Researcher: An alanine on a helix of our target, Deefgea glycerophosphodiester phosphodiesterase, meets two phenylalanines and an isoleucine from an 82-residue minibinder.

The target is: MHLLAHRGCTWQQPENTLAAFASALALGFTGIETDVRWSLDGEAILYHDRLSPRGQAVAALTRKELSHQAGFIVPSLSEALDAFPDAFWNIELKTPAGLPSILSTLSKVQDKTPILASSFYHPLIQEAANTLSTYLGLLFASRPLSLNTLLEISNASPKIKTLIWNFEILDPSFIDEARRLGFAHFVYGAANEIEHEWCRKLAIDGIITDYPEWVGLGSAPCWQ

The starting binder is: MSELEKVAEKIKKISVENGDVDEAFKLVDELLAKHPENREEVLMELIKLVFNMSQFEIEKGIKNYVRLARHFRKLMKEARRR

Modelled complex:
Amino acid sequence: MHLLAHRGCTWQQPENTLAAFASALALGFTGIETDVRWSLDGEAILYHDRLSPRGQAVAALTRKELSHQAGFIVPSLSEALDAFPDAFWNIELKTPAGLPSILSTLSKVQDKTPILASSFYHPLIQEAANTLSTYLGLLFASRPLSLNTLLEISNASPKIKTLIWNFEILDPSFIDEARRLGFAHFVYGAANEIEHEWCRKLAIDGIITDYPEWVGLGSAPCWQ
Amino acid sequence: MSELEKVAEKIKKISVENGDVDEAFKLVDELLAKHPENREEVLMELIKLVFNMSQFEIEKGIKNYVRLARHFRKLMKEARRR
């Protein structure tokens, strides 16, 4: 099972920073989940929200301006991949902005860095399938209407083999059917020890978590 | 100041001042050799102390901290195999 640090280890560090990634990997996470956006100055940058802390559109700020407002260095996608090329990277694509350049960056390293490119904006992953040979995943915050949706994905976009579920909508029988169709499963949003144990019992392929302690990487938080 | 805190401070100083990171690796190895029955626990505590970085320490030393993270990851994998 892949253990992915959600935006890095944020116990002591701001999310989506090189320091948060370093901390997570030192603790023994197998990989990192991070969020990619496109800045005004044309960089693929790691930042979750569409608005800066001052309420301005991230897309309307340079990387330096966003870093200044955030109070920490906002990394580029390239910097993060170059720093930890042997980590498993789950790269969440937030919007269509800069997508050709983001896909180009991923394609340059995809043969040596294990990557799962994913999005809630499913058409972005369908487009990524035209250029990438990485793992490709669809994020779900709500249940698909039926298993026929999965068959349509499998037939139309056969490279898309990973489904990434919010814990709240997790259904064991749906996962079992999708697994029989050849899909791998990741889970995000597990919030306590019992929910993490449930993910292990379901034999999911990866967990995206804020909690090293509930995946065996800090049985007491490092600073408790 | 505990032994762990003293070792962590030396490692952070090496990292921030662009010192020889191999010296930091040696300090870790020496510390672990003193605690053969508790290697994982000592590593966990050392990681906590070293990666509790200020923004100044990050700005000055991030390249060295990245190398340290890779080394700690290797050592932690080794400690957990026992």

Modeller: All structures and binding outcomes here are computed rather than measured. Each variant mutates the best binder so far, the reference, and is compared with it.

Researcher: I47 in helix 3 touches target A26 and L27. In helix 4, V66 touches target A83 and F84, and R80 hydrogen-bonds to target L27's backbone. Is I47P+V66A+R80F better, worse or the same?

Modeller: Predicted far worse, with no reliable pose. Proline may disrupt helix 3, though no mutation is isolated.

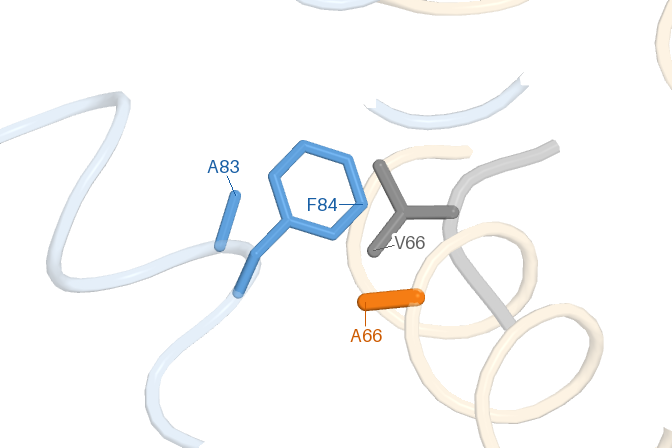
V66A beside target A83 and F84, with the old side chain gray, the new orange and target residues blue. In every panel, a dashed line is a polar contact in that particular model; a bond that most other predictions lack is treated as absent in the text.

Researcher: In helix 4, E59 grazes target I73 and I62 touches target L18. What effect is expected from E59D+I62G?

Modeller: None, so the reference stays. G62 loses contact, but D59 meets target I73 and binder Y65 takes over target L18, perhaps compensating.

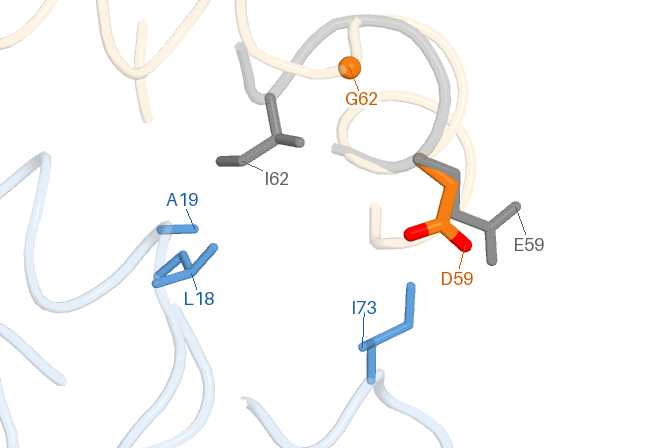
I62G and E59D with target L18, A19 and I73.

Researcher: Say we engineer E45D+K48E+R80V. In helix 3, E45 has no steady partner, while K48 touches target W223 and makes a backbone hydrogen bond to target Q12. Gain, loss or no real change?

Modeller: A large predicted loss, without convincing docking. Reversing the charge at 48 may contribute.

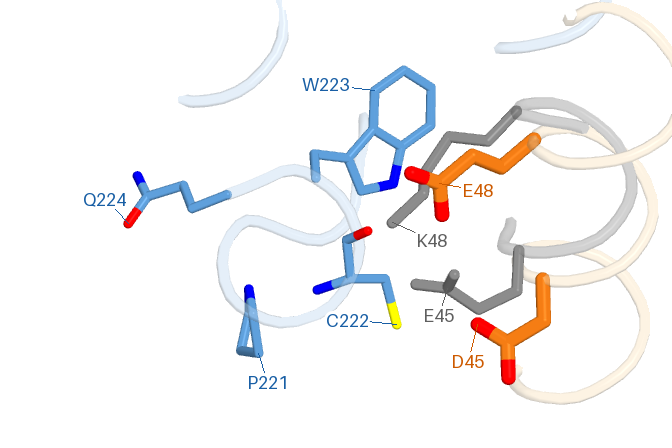
K48E and E45D with target P221 through Q224.

Researcher: R73 in helix 4 rests on target L25 and hydrogen-bonds to the backbone of target F29 and T30. How does K48D+E59F+R73D compare?

Modeller: Far worse in the prediction, with no settled pose. Short, acidic aspartates probably cannot replace two long, basic side chains.

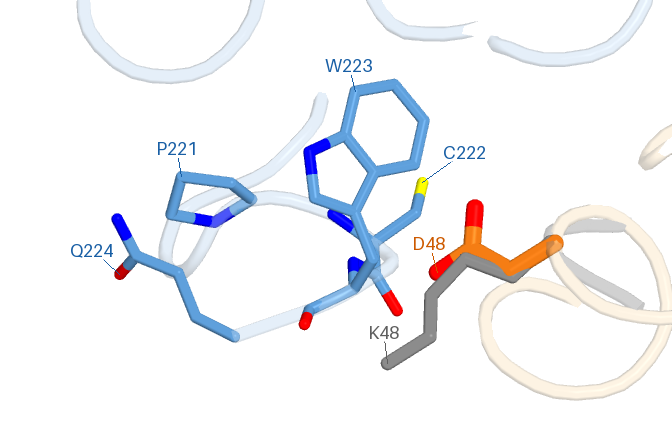
K48D laid onto the earlier pose, near target P221 through Q224.

Researcher: Binder loop residue N52 touches and hydrogen-bonds to target Q12. Briefly, what follows from N52L+R80P?

Modeller: A steep predicted decline, with placement uncertain. Leucine's side chain cannot hydrogen-bond, and proline may fray helix 4.

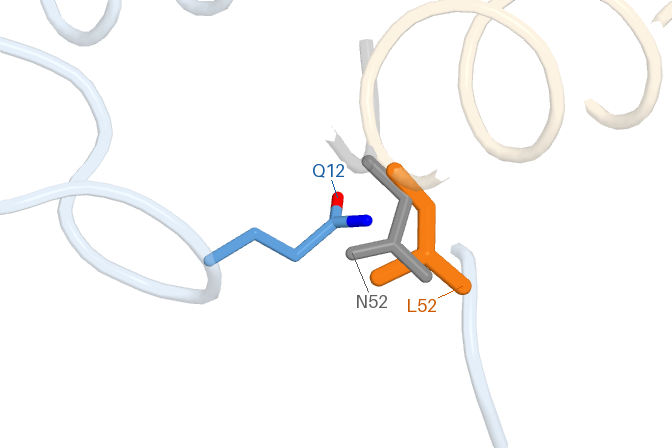
N52L laid onto the earlier pose, beside target Q12.

Researcher: M44 in helix 3 lies against target L217 and G218. Gain or loss with M44E?

Modeller: A predicted loss. E44 makes no steady contact, the binder shifts, and its I47 leaves target A26 and L27. Charge probably suits this nonpolar spot poorly.

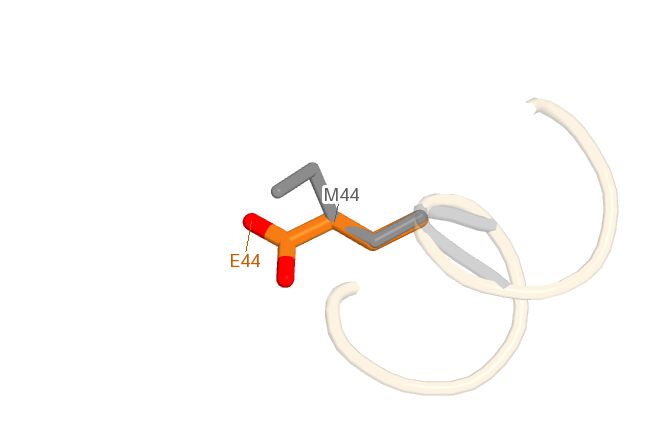
M44E, with the old binder laid onto the new pose.

Researcher: R73Y+R80E replaces both arginines that bond to the target backbone around L27 to T30. Better, worse or the same?

Modeller: Predicted far worse, with no dependable pose. Tyrosine may fit poorly, and glutamate cannot donate hydrogen bonds to backbone carbonyls.

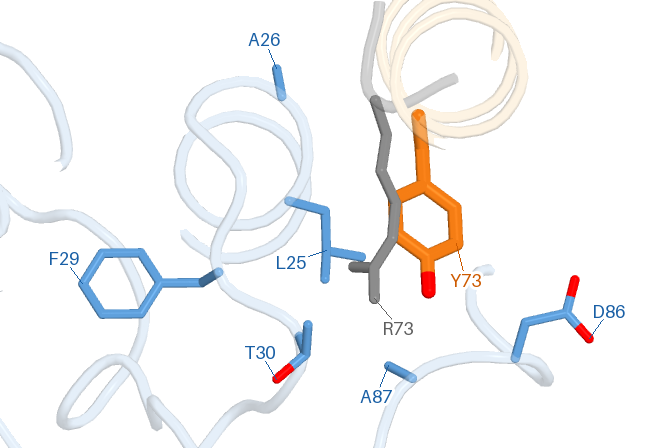
R73Y with target L25, F29, T30 and D86.

Researcher: Sum up M44D+R73N, which changes residues resting on target L217 and L25.

Modeller: A modelled decline. D44 loses contact, N73 only brushes target A26, and the shifted binder's F51 leaves target Q13, A22 and S23. An acid at 44 again looks unsuitable, though N73 may share the blame.

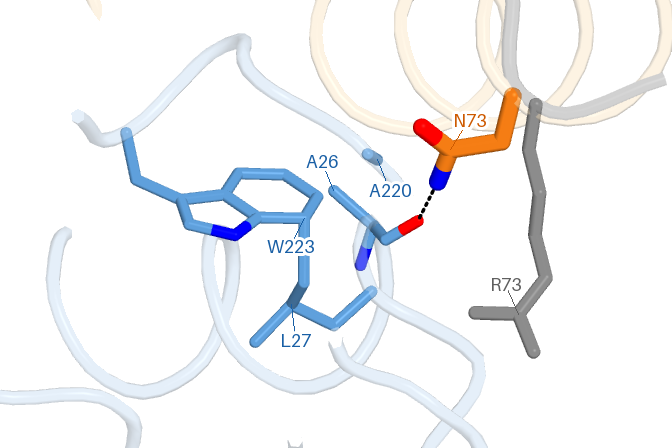
R73N near target A26 and L27, with the old binder laid onto the new pose.

Researcher: Suppose we make E45Y+R73Q+R80A, changing partnerless E45 and both backbone-binding arginines. Gain, loss or no real change?

Modeller: No real change is predicted, so the reference stays. Y45 and A80 lack steady contacts, while Q73 bonds to target A26's backbone. The pose shifts, and new packing by binder F51 and Q55 may offset the losses.

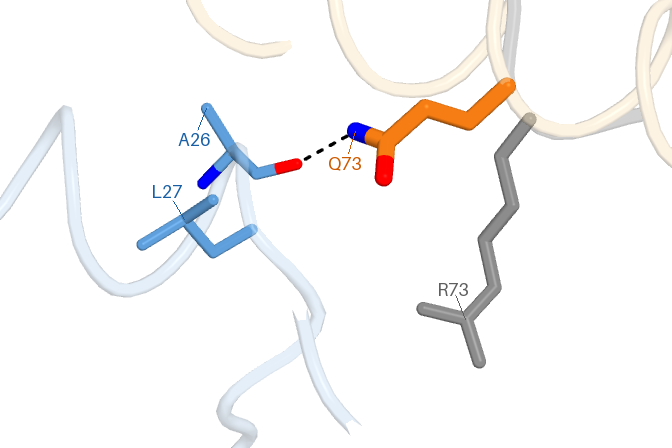
R73Q near target A26 and L27, with the old binder laid onto the new pose.

Researcher: K48 meets target Q12 and W223, and V66 meets target A83 and F84. Is K48R+V66A better, worse or the same?

Modeller: Predicted far better, and it becomes the reference. R48 keeps lysine's contacts and adds packing against target Q12. A66 retains target F84, and binder A69 reaches target A26. Arginine's broader tip could help, or alanine could let helix 4 settle closer.

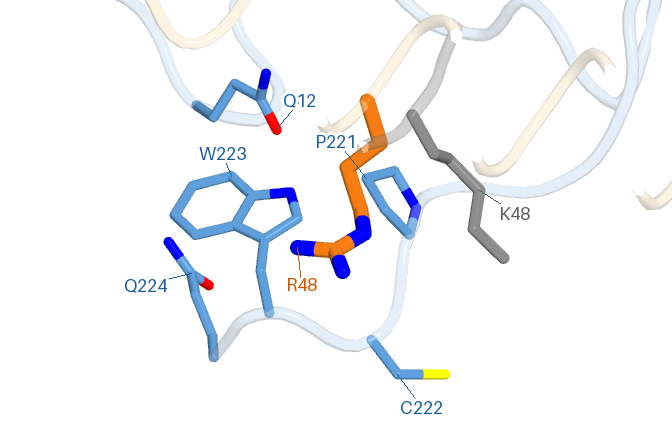
K48R with target Q12 and W223.

Researcher: Now A69 in helix 4 touches target A22 and A26, and R80 bonds to the backbone of target L27, G216 and L217. Your short verdict on R48S+A69G+R80K?

Modeller: A sharp predicted decline, with no trustworthy pose. Serine lacks reach, glycine may loosen the helix, and lysine offers fewer hydrogen bonds.

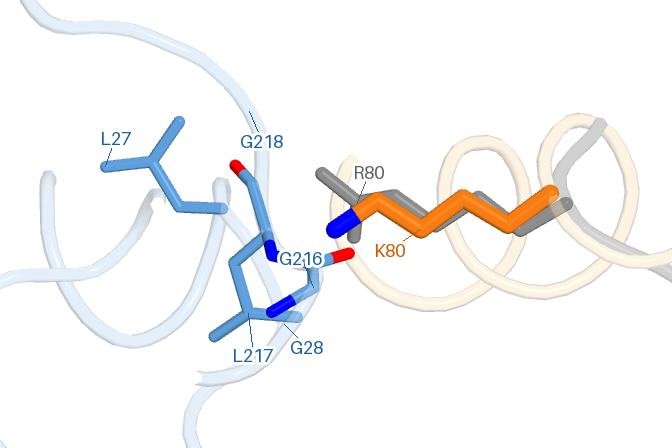
R80K laid onto the earlier pose, near target L27, G216 and L217.

Researcher: F51 in helix 3 covers target A22, S23 and A26, with a backbone hydrogen bond to target Q13. In helix 4, F72 touches target A26, and M76 grazes target A26 and L27. Gain or loss with F51Y+F72L+M76F?

Modeller: A large expected loss, with docking unresolved. The fit around these small target residues may not tolerate an added hydroxyl or redistributed bulk.

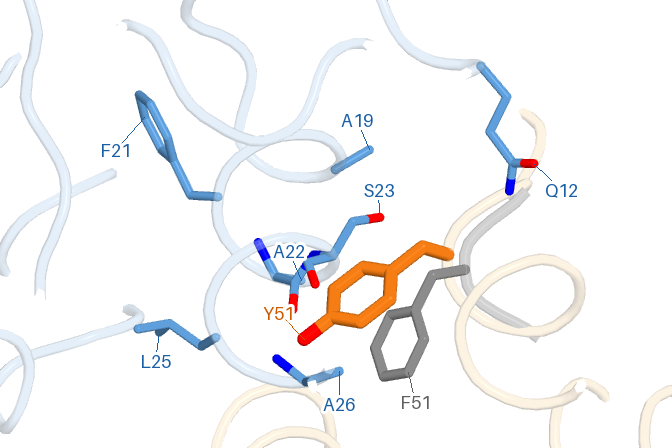
F51Y laid onto the earlier pose, with target A22, S23 and A26.

Researcher: G61 in helix 4 has no steady target contact. How does G61H compare?

Modeller: Predicted better, making it the reference. H61 has no steady partner either, so its contacts cannot explain this. Replacing glycine may stabilize the helix. Nearby, binder Q55 gains target P14, T17 and a bond to target I73's backbone, though some packing elsewhere goes.

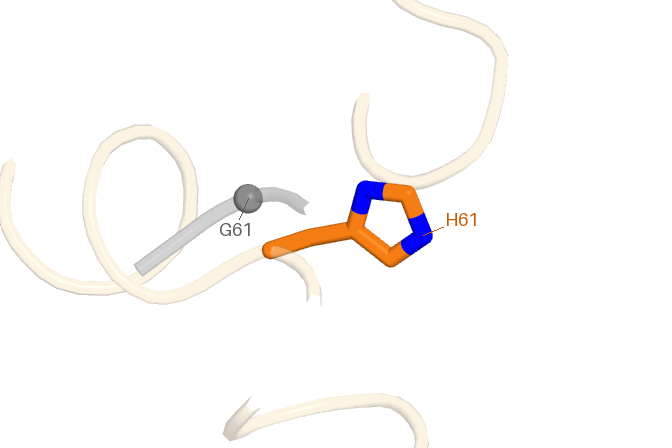
G61H, with no target residue close enough to draw.

Researcher: L4 in helix 1 is off the interface. E59 now bonds to the backbone of target L18 and A19, and R73 contacts target L25 and F29. The predicted effect of L4V+E59T+R73Q?

Modeller: Improvement, and all three carry forward. V4 stays off the interface, T59 rests on target I73, and Q73 preserves arginine's packing and backbone bond. Threonine's methyl may suit the isoleucine, but the credit cannot be divided.

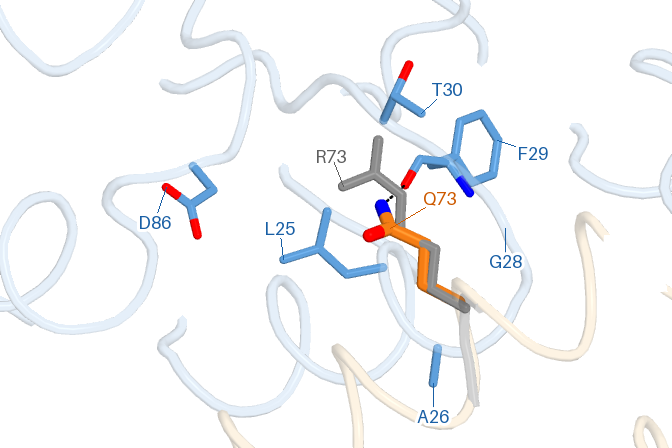
R73Q with target L25, F29 and T30.

Researcher: Say we introduce F51H+Y65K, where F51 covers the target helix and Y65, in helix 4, skims target A22. Gain, loss or no real change?

Modeller: A large predicted loss, with no credible pose. Both more polar rings at 51 fare badly, suggesting a preference for phenylalanine, though neither comes alone.

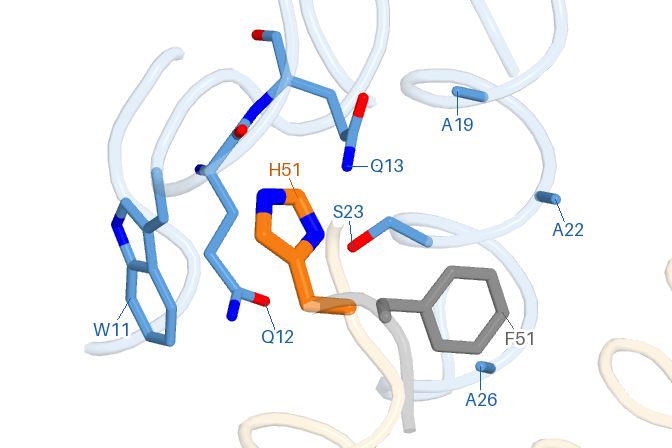
F51H laid onto the earlier pose, with target Q13, A22, S23 and A26.

Researcher: Q55 in helix 4 contacts target P14, T17, F72 and I73, while Q73 holds target L25 and F29. Is Q55E+Q73V better, worse or the same?

Modeller: Predicted far worse. E55 keeps those contacts and adds target A19, but V73 loses the bond to target F29, and binder F56 leaves target F72. The lost bond or a partly buried charge could be responsible.

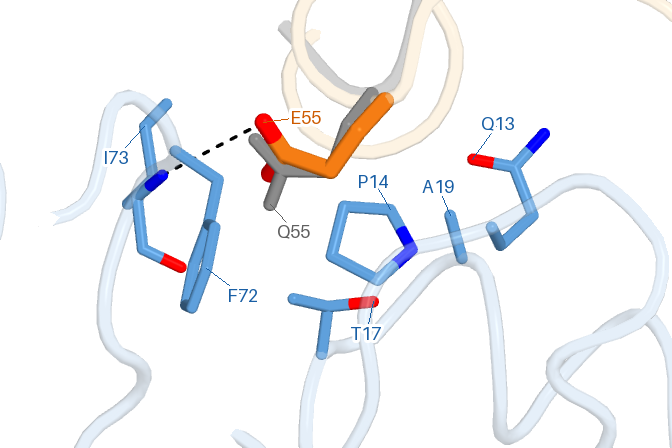
Q55E with target P14, T17, F72 and I73.

Researcher: Which design is best overall?

Modeller: The one carrying L4V+K48R+E59T+G61H+V66A+R73Q, predicted to bind far better than the start: MSEVEKVAEKIKKISVENGDVDEAFKLVDELLAKHPENREEVLMELIRLVFNMSQFEITKHIKNYARLARHFQKLMKEARRR

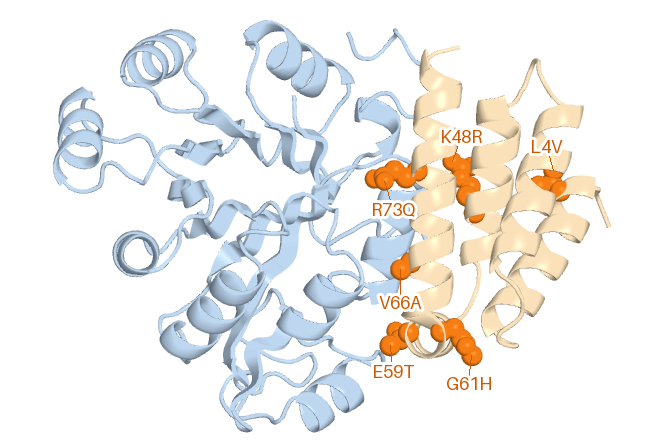
The final complex, with the target pale blue, the binder pale orange and changed side chains as orange spheres.

Researcher: What does this target want from a binder?

Modeller: The predictions favor nonpolar cover for target A22, A26 and L27, supplied by binder M44, I47, F51, A69 and F72, with binder I62 and a small A66 against target F84. Around that core they favor binder R48 at target Q12, glutamines at 55 and 73 bonding to target backbone, and binder F56 and T59 against target I73. Histidine is preferred to glycine at binder position 61.

They disfavor an acid at binder position 44. Less certainly, since these mutations come in combinations, they also argue against acids at 48 or 55, polar rings at 51, and prolines in the contacting helices.